Biochemist: How does a nanobody grip a mostly helical surface where greasy leucines lie among charged side chains? That is the problem on the bacterial ribonuclease VapC.

Target: MKYLLDTNFCIALIEEREVPRQRLERALVEGSALYLSSLVLYELSYGIHKSRHPKTSRGRLDRYLHLFHEVLDFTSKDAEKAGEIRAKLEKAAKPIGPYDVLIAGQALARDMILVTANVREFERVPGLVYQDWERG

Starting nanobody: DVQLVESGGGLVQAGGSLGLSCAASGTDIEYGRMGWYRQAPGKQREMVATSLAEGNRIYADSAKGRFTISRDNAKNTVYLQMNSLKPEDTAVYYCNYRQLRFGENAKQYWGQGTQVTVSS

Modelled complex:
């Protein structure tokens, strides 16, 4: 199984907030691959540079990076899929946030399961496989 | 020149105990995950236990309640205490170190393995 974790899950994990730990651990035991998008890394980097203690915040990120199999660059193929999805959603009058369409496009382009609690946005995306680890 | 050296393998009777250790050199294990995997003949390598950099410990179902992983960052070493051993625990046990740093490719290292044999 290939899982792409959304920004909110990654922030919660790195800031040591409550996360669905049992589900995460099961994925690791099963040999599933967890992926960190460079788009999510961008948002984490922004948070670090805004932080009152950037070196400490970077240290926490570094401690959690080992959970990920890979940091995914956002490629032209990801962009093509995201653009296709955006156009489909706008034509159906069901747009989602501009950042969310990028991450959904990448998940689709890479045949990955998006881990997100934001079900109301992502349920609109045709063909996207997503899981809410907080519910299960 | 990262190296992982396992020790502590051997032959043990069913119901017995065995302690494994893995010493790392050429890297600091503080920011990585270190763990134990095993491979029995004809089977795929499987996770047994892993010690996460932030301190959490994860066990396969087959190991829970019987095996304990611990790490000592100052000694750059991870340990696996195996109790209540069963013949199905017979395998080559491998130490694994995985690191991912910001702006770098993921790096993964394996030891050469240590044989654990559990006789009935």
């Amino acid at each position: 199984m290939k899982y792409l974790l959304d920004t909110n899950f990654c922030i919660a994990l790195i800031e040591e907030r409550e996360v669905p730990r049992q589900r995460l651990e099961r994925a690791l035991v099963e040999g599933s691959a967890l992926y960190l998008s460079s788009l999510v890394l961008y948002e984490l980097s922004y948070g670090i540079h805004k932080s009152r203690h950037p070196k400490t915040s970077r240290g926490r990120l570094d401690r959690y990076l080992h959970l990920f199999h890979e940091v995914l660059d956002f490629t032209s193929k990801d962009a093509e899929k995201a653009g296709e999805i955006r156009a489909k959603l706008e034509k159906a009058a069901k747009p989602i946030g501009p950042y969310d369409v990028l991450i959904a496009g990448q998940a689709l382009a890479r045949d990955m399961i998006l881990v997100t609690a934001n079900v109301r946005e992502f349920e609109r995306v045709p063909g996207l496989v997503y899981q809410d680890w907080e519910r299960g | 020149d990262v190296q992982l050296v396992e020790s502590g393998g051997g032959l043990v009777q069913a119901g017995g105990s065995l302690g494994l250790s893995c010493a790392a050199s050429g890297t600091d294990i503080e920011y990585g995950r270190m763990g134990w995997y095993r491979q029995a003949p004809g089977k795929q390598r499987e996770m047994v236990a892993t010690s996460l950099a932030e301190g959490n410990r994860i066990y396969a179902d087959s190991a829970k309640g019987r095996f304990t992983i611990s790490r000592d960052n100052a000694k750059n070493t991870v340990y696996l205490q195996m109790n209540s051993l069963k013949p199905e625990d017979t395998a080559v046990y491998y130490c694994n170190y995985r690191q991912l740093r910001f702006g770098e490719n993921a790096k993964q290292y394996w030891g050469q393995g240590t044989q654990v044999t559990v006789s009935s």

Structural biologist: It has to cover the nonpolar patches while accommodating the charges. No assay stands behind this discussion; every structure and effect on binding is a model's prediction. Numbering is sequential along each chain, with no antibody scheme. Initially, the binder's CDR1 lies against target Asp62, Arg63 and His66, CDR2 spans the Arg21 and His66 helices, and CDR3 reaches Leu41 and Leu65.

Biochemist: Is predicted binding tighter or looser after mutating the binder's alanine 53 to proline?

Structural biologist: Looser. In CDR2, Ala53 rests on the target's His66 and makes a backbone hydrogen bond to Arg63. With proline, no reliable pose emerges. Proline lacks an amide hydrogen and restricts the backbone, and either could upset this loop.

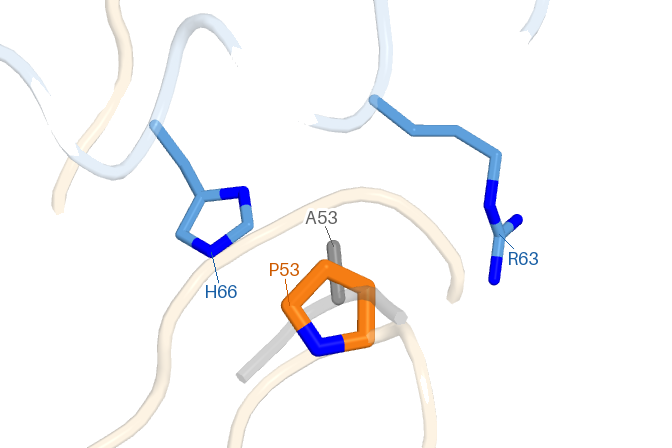
Alanine 53 to proline near Arg63 and His66, with the old side chain gray, the new one orange and target residues blue. Dashes in these pictures mark polar contacts in a single prediction; some don't hold up in repeat predictions, and the text doesn't count them.

Biochemist: A colleague thinks glutamate 54 to isoleucine binds more poorly than the starting design. Do the predictions agree?

Structural biologist: Yes, by a wide margin. This CDR2 glutamate forms a salt bridge with the target's Arg21 and lies against Tyr64, whereas the variant cannot be placed with confidence. A long, acidic side chain probably suits these arginine-rich surroundings better than a branched hydrocarbon.

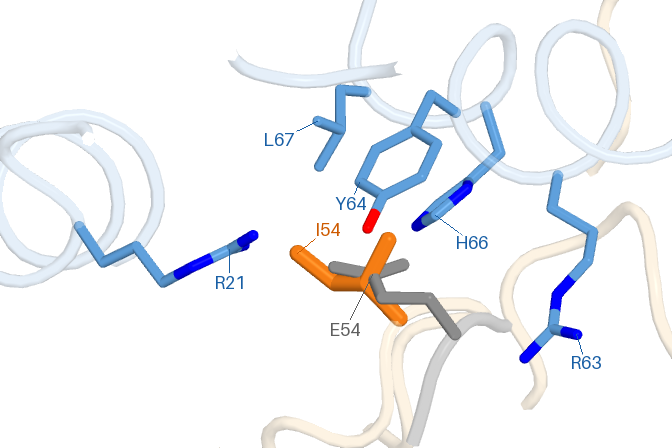
Glutamate 54 to isoleucine, with target Arg21, Arg63 and Tyr64.

Biochemist: Does phenylalanine 102 to isoleucine, in CDR3, gain or lose affinity?

Structural biologist: It gains predicted affinity. Phenylalanine touches the target's Leu41 and Arg58; isoleucine keeps Leu41 and exchanges the arginine for Leu65. The binder's Leu100 also picks up target Glu70. A compact aliphatic group seems to nestle better between two leucines. This variant becomes the best design so far.

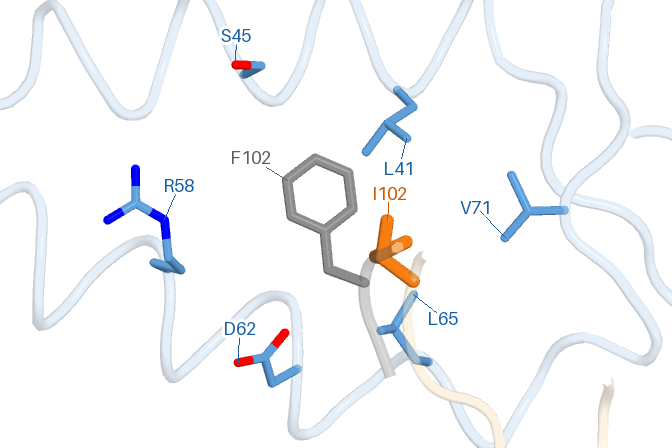
Isoleucine replacing phenylalanine 102, with target Leu41, Arg58 and Leu65.

Biochemist: Briefly, what is the expected effect of the binder's isoleucine 58 to phenylalanine?

Structural biologist: It is expected to enhance binding greatly. Isoleucine, in CDR2, reaches only target Glu25 and Leu28, while the ring adds Arg21, Leu24 and Leu67, apparently bridging two helices. The pose shifts: the binder's Tyr31 gains a backbone hydrogen bond to target His66 and its Leu52 meets Tyr64, while Leu52 and Ala53 release His66. Phe58 joins Ile102 in the best design so far.

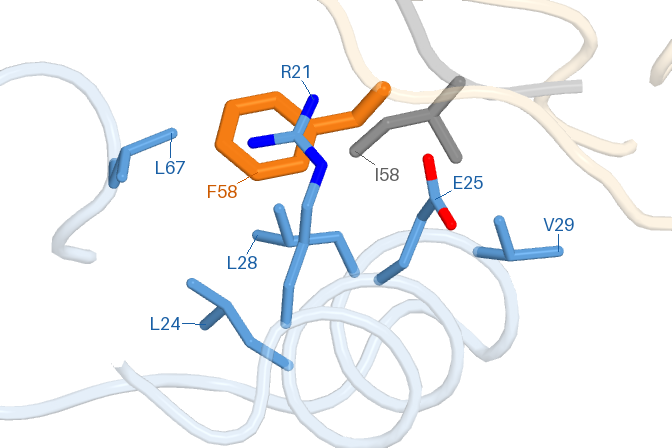
Isoleucine 58 to phenylalanine, amid target Arg21, Leu24, Glu25, Leu28 and Leu67.

Biochemist: If phenylalanine 58 to leucine were the only difference from that design, would binding stay the same?

Structural biologist: No, it is predicted to fall sharply. Leucine keeps target Glu25 and Leu28 and adds Val29, but loses Arg21, Leu24 and Leu67. The binder's Leu52 and Ala53 return to His66, and Tyr31 loses its bond there. Since isoleucine also falls short, the ring's breadth probably matters more than greasiness alone.

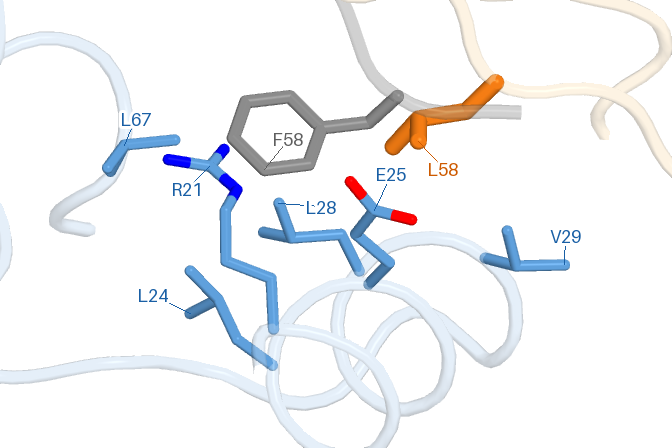
Phenylalanine 58 to leucine, with target Leu24, Glu25, Leu28, Val29 and Leu67.

Biochemist: Tighter or looser after asparagine 56 to arginine, in CDR2?

Structural biologist: Much looser, in the model. Asparagine sits against the target's Tyr64 and hydrogen-bonds to it. Arginine gives that up and lies beside target Arg21, positive against positive, while the binder's Tyr31 and Arg33 lose their bonds to His66. Charge repulsion plausibly compounds the loss of a polar partner.

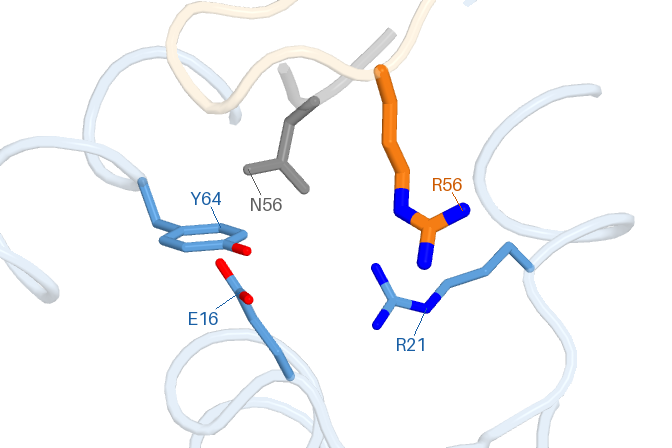
Asparagine 56 to arginine, near target Glu16, Arg21 and Tyr64.

Biochemist: Is my colleague right that glutamate 54 to aspartate binds more poorly than the best design so far?

Structural biologist: Yes, far more poorly by prediction. In the shifted pose, Glu54 leans on the target's Arg63; with aspartate, the model finds no convincing arrangement. The charge is retained but the chain is one carbon shorter, so reach may matter, which also fits the isoleucine result.

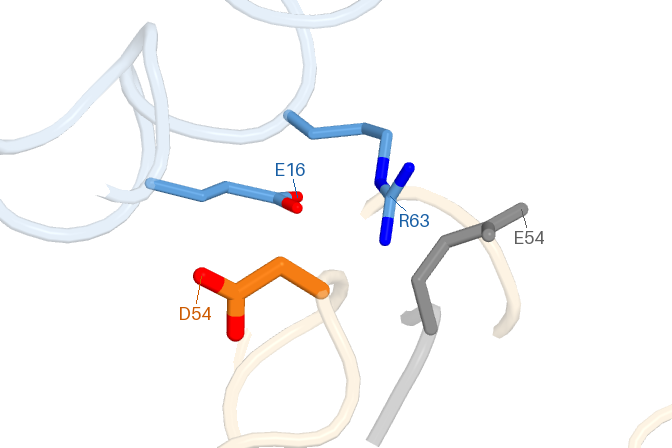
Glutamate 54 to aspartate, with target Glu16 and Arg63.

Biochemist: Explain whether leucine 52 to phenylalanine gains or loses affinity.

Structural biologist: It loses a great deal of predicted affinity. This CDR2 leucine fits against target Arg63, Tyr64 and Leu67. The ring keeps Leu67 but otherwise moves to Glu25 and His66. The binder's Glu30 gains a salt bridge with Arg63, yet its Asn56 loses packing on Tyr64 and Tyr31 its bond to His66. The extra bulk seems to displace the surrounding contacts.

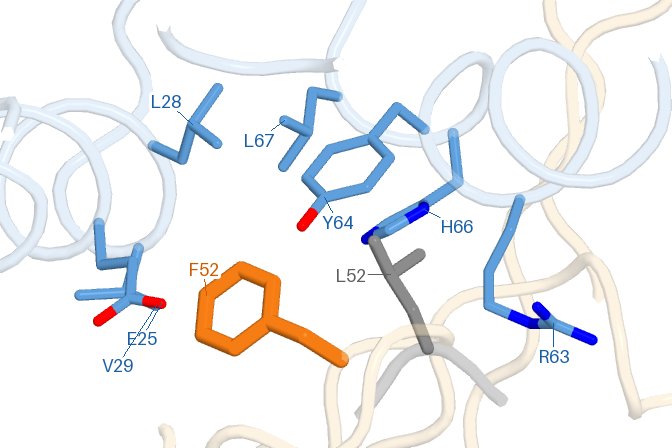
Leucine 52 to phenylalanine, with target Glu25, Arg63, Tyr64, His66 and Leu67.

Biochemist: What should I expect from tyrosine 59 to arginine?

Structural biologist: Greatly diminished binding is expected. Tyr59, at the end of CDR2, hydrogen-bonds through its backbone to the target's Glu25, and the variant has no dependable pose. Arginine could offer the same backbone bond, so the contacts leave this unexplained.

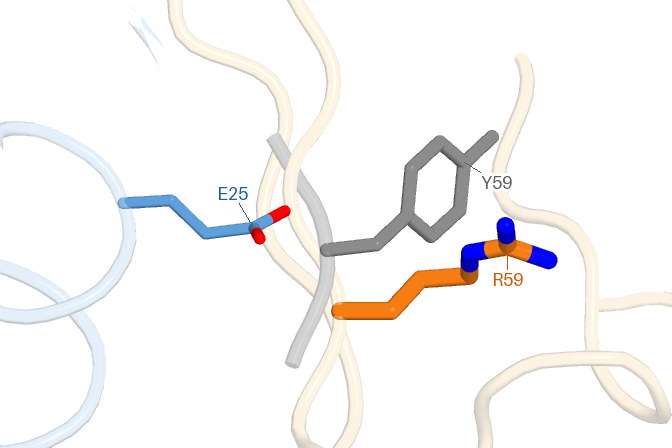
Tyrosine 59 to arginine, beside target Glu25.

Biochemist: With only tyrosine 31 to leucine, in CDR1, would binding remain the same?

Structural biologist: Yes, about the same in the prediction. Both residues make the backbone hydrogen bond to the target's His66, which suggests the ring contributes little in this pose. With no clear gain, Tyr31 stays.

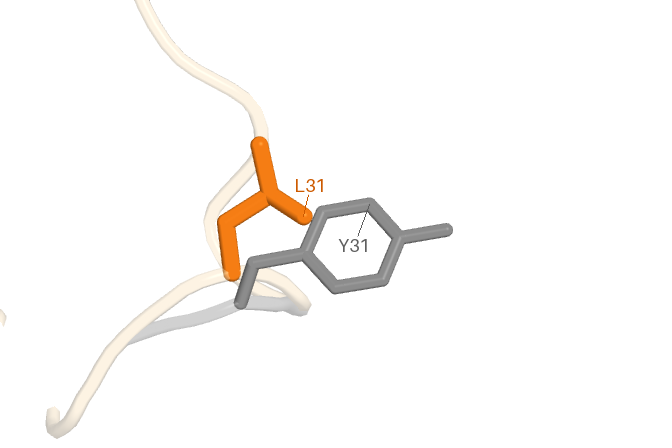
Tyrosine 31 to leucine, with no target residue close enough to be drawn.

Biochemist: Tighter or looser after tyrosine 59 to phenylalanine?

Structural biologist: Far looser, as modelled. Only a hydroxyl is removed, yet the pose becomes uncertain, and with it the backbone bond to target Glu25. Given the arginine result, the whole tyrosine side chain may support the binder's local shape, but the contacts do not show that.

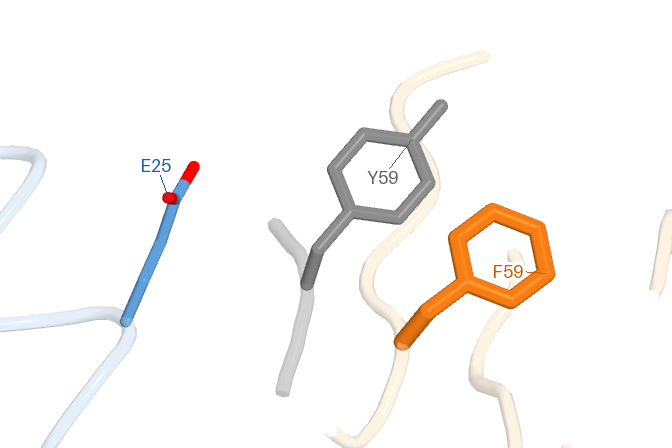
Tyrosine 59 to phenylalanine, beside target Glu25.

Biochemist: My colleague suspects that glutamine 99 to valine, in CDR3, weakens binding. Is that so?

Structural biologist: Yes, the predicted drop is large. Either residue only grazes the target's His66, so direct contact does not account for it. Elsewhere, the binder's Tyr31 and Arg33 lose their hydrogen bonds to His66, Ala53 gains one, and Leu52 moves from Tyr64 to His66. Valine's branching may alter the loop and tilt the interface.

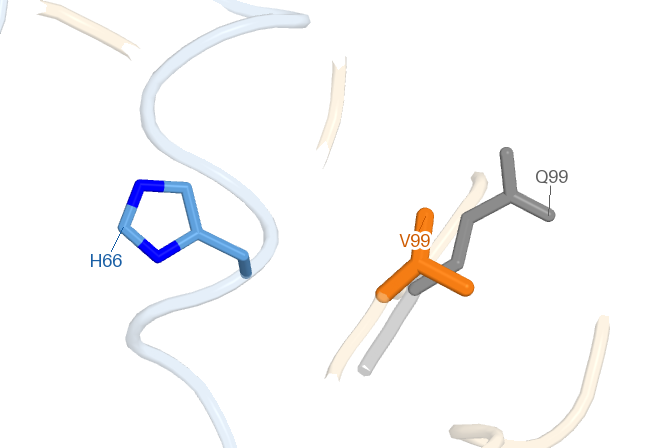
Glutamine 99 to valine, next to target His66.

Biochemist: Does leucine 52 to valine gain or lose affinity?

Structural biologist: It loses heavily, by prediction. Where leucine reaches target Arg63, Tyr64 and Leu67, valine yields no trustworthy pose. It is presumably too short, as phenylalanine seems too bulky, which suggests a narrow size window.

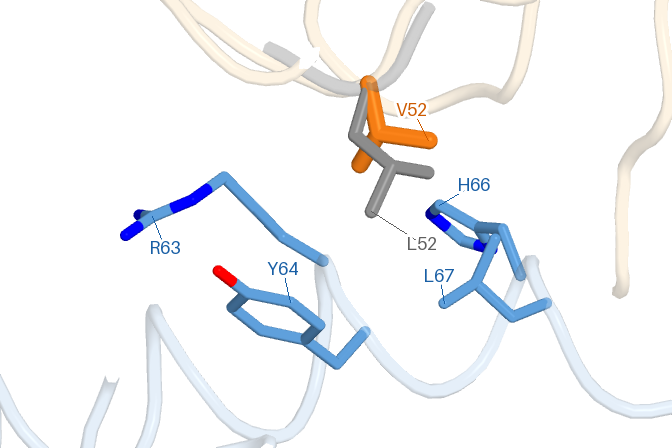
Leucine 52 to valine, laid onto the earlier design's pose, with target Arg63, Tyr64, His66 and Leu67.

Biochemist: In short, what is expected of leucine 100 to valine?

Structural biologist: It is expected to diminish binding severely. Leu100, in CDR3, lies against target Leu65, Phe68 and Glu70, and makes a backbone hydrogen bond to His66. The valine variant cannot be positioned reliably. Shorter and branched next to the backbone, valine may fit this largely nonpolar patch poorly.

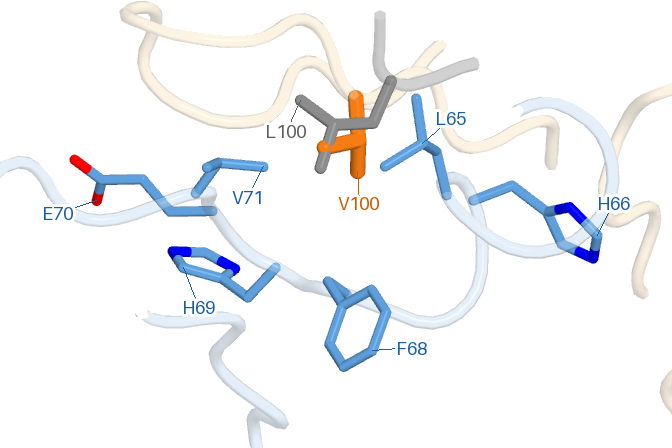
Leucine 100 to valine, with target Leu65, His66, Phe68 and Glu70.

Biochemist: If the sole difference were leucine 100 to isoleucine, would binding be unchanged?

Structural biologist: No, predicted binding falls steeply. Again no credible pose replaces leucine's fit against target Leu65, Phe68 and Glu70. Isoleucine matches leucine in size but branches early, like valine, so shape is the likelier explanation for both.

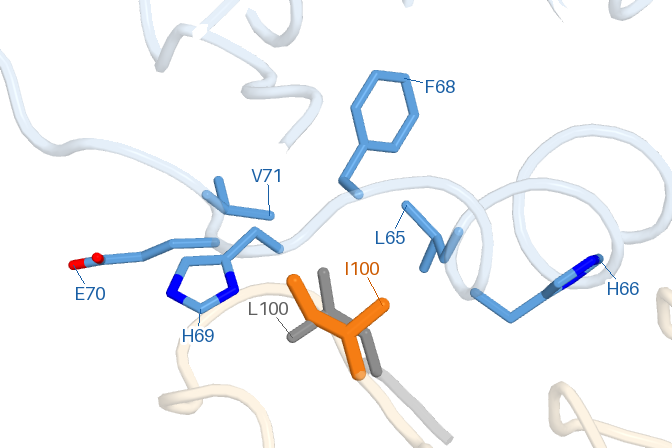
Leucine 100 to isoleucine, with target Leu65, His66, Phe68 and Glu70.

Biochemist: Tighter or looser after asparagine 56 to tyrosine?

Structural biologist: Looser in the model, though less drastically than with arginine. Tyrosine still touches target Tyr64, adds Arg63 and Glu16, and hydrogen-bonds to Glu16. However, both replacements lose asparagine's hydrogen bond to Tyr64, and the extra contacts apparently do not compensate.

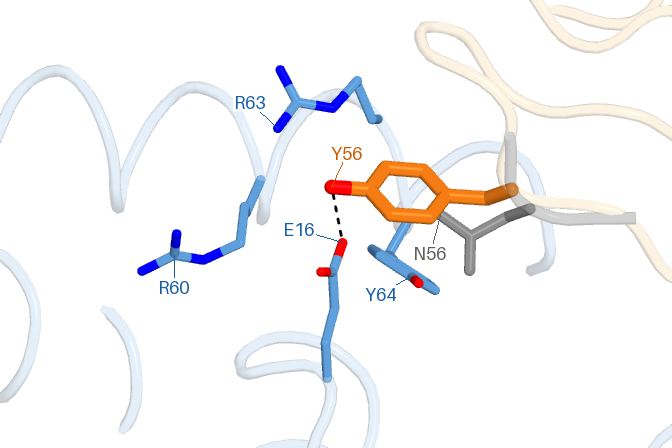
Asparagine 56 to tyrosine, with target Glu16, Arg63 and Tyr64.

Biochemist: Which design is best overall?

Structural biologist: The one combining phenylalanine 102 to isoleucine with isoleucine 58 to phenylalanine. It is predicted to bind far better than the start, and its interface is modelled with confidence.

Final nanobody: DVQLVESGGGLVQAGGSLGLSCAASGTDIEYGRMGWYRQAPGKQREMVATSLAEGNRFYADSAKGRFTISRDNAKNTVYLQMNSLKPEDTAVYYCNYRQLRIGENAKQYWGQGTQVTVSS

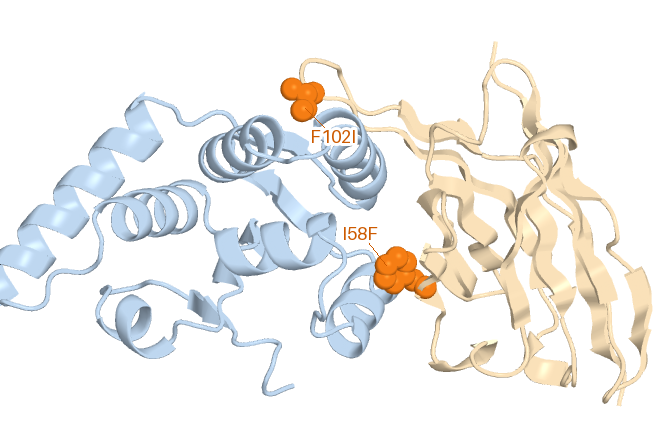
The whole final complex, with the target pale blue, the binder pale orange and the side chains that differ from the start as orange spheres.

Biochemist: So what does this target want from a binder?

Structural biologist: The predictions favor closely fitted hydrophobic side chains: an aromatic ring at binder position 58 across target Leu24, Leu28 and Leu67; leucine at 52 against Tyr64 and Leu67; leucine at 100 against Leu65 and Phe68; and isoleucine at 102 between Leu41 and Leu65.

Around these, they favor the binder's Asn56 bonded to target Tyr64, its long Glu54 against Arg63, and hydrogen bonds to His66 from positions 31, 33 and 100. In the final model, the binder's framework contributes too, with Met47 on target Leu28 and Val29, and Lys64 paired with Glu25. Position 31 tolerates leucine, whereas Tyr59 and Gln99 are best kept despite little side-chain contact.

The predictions argue against proline at 53, shorter side chains at 54, positive charge or bulk at 56, resizing 52, and early branching at 99 or 100. Even conservative mutations can be costly on this surface.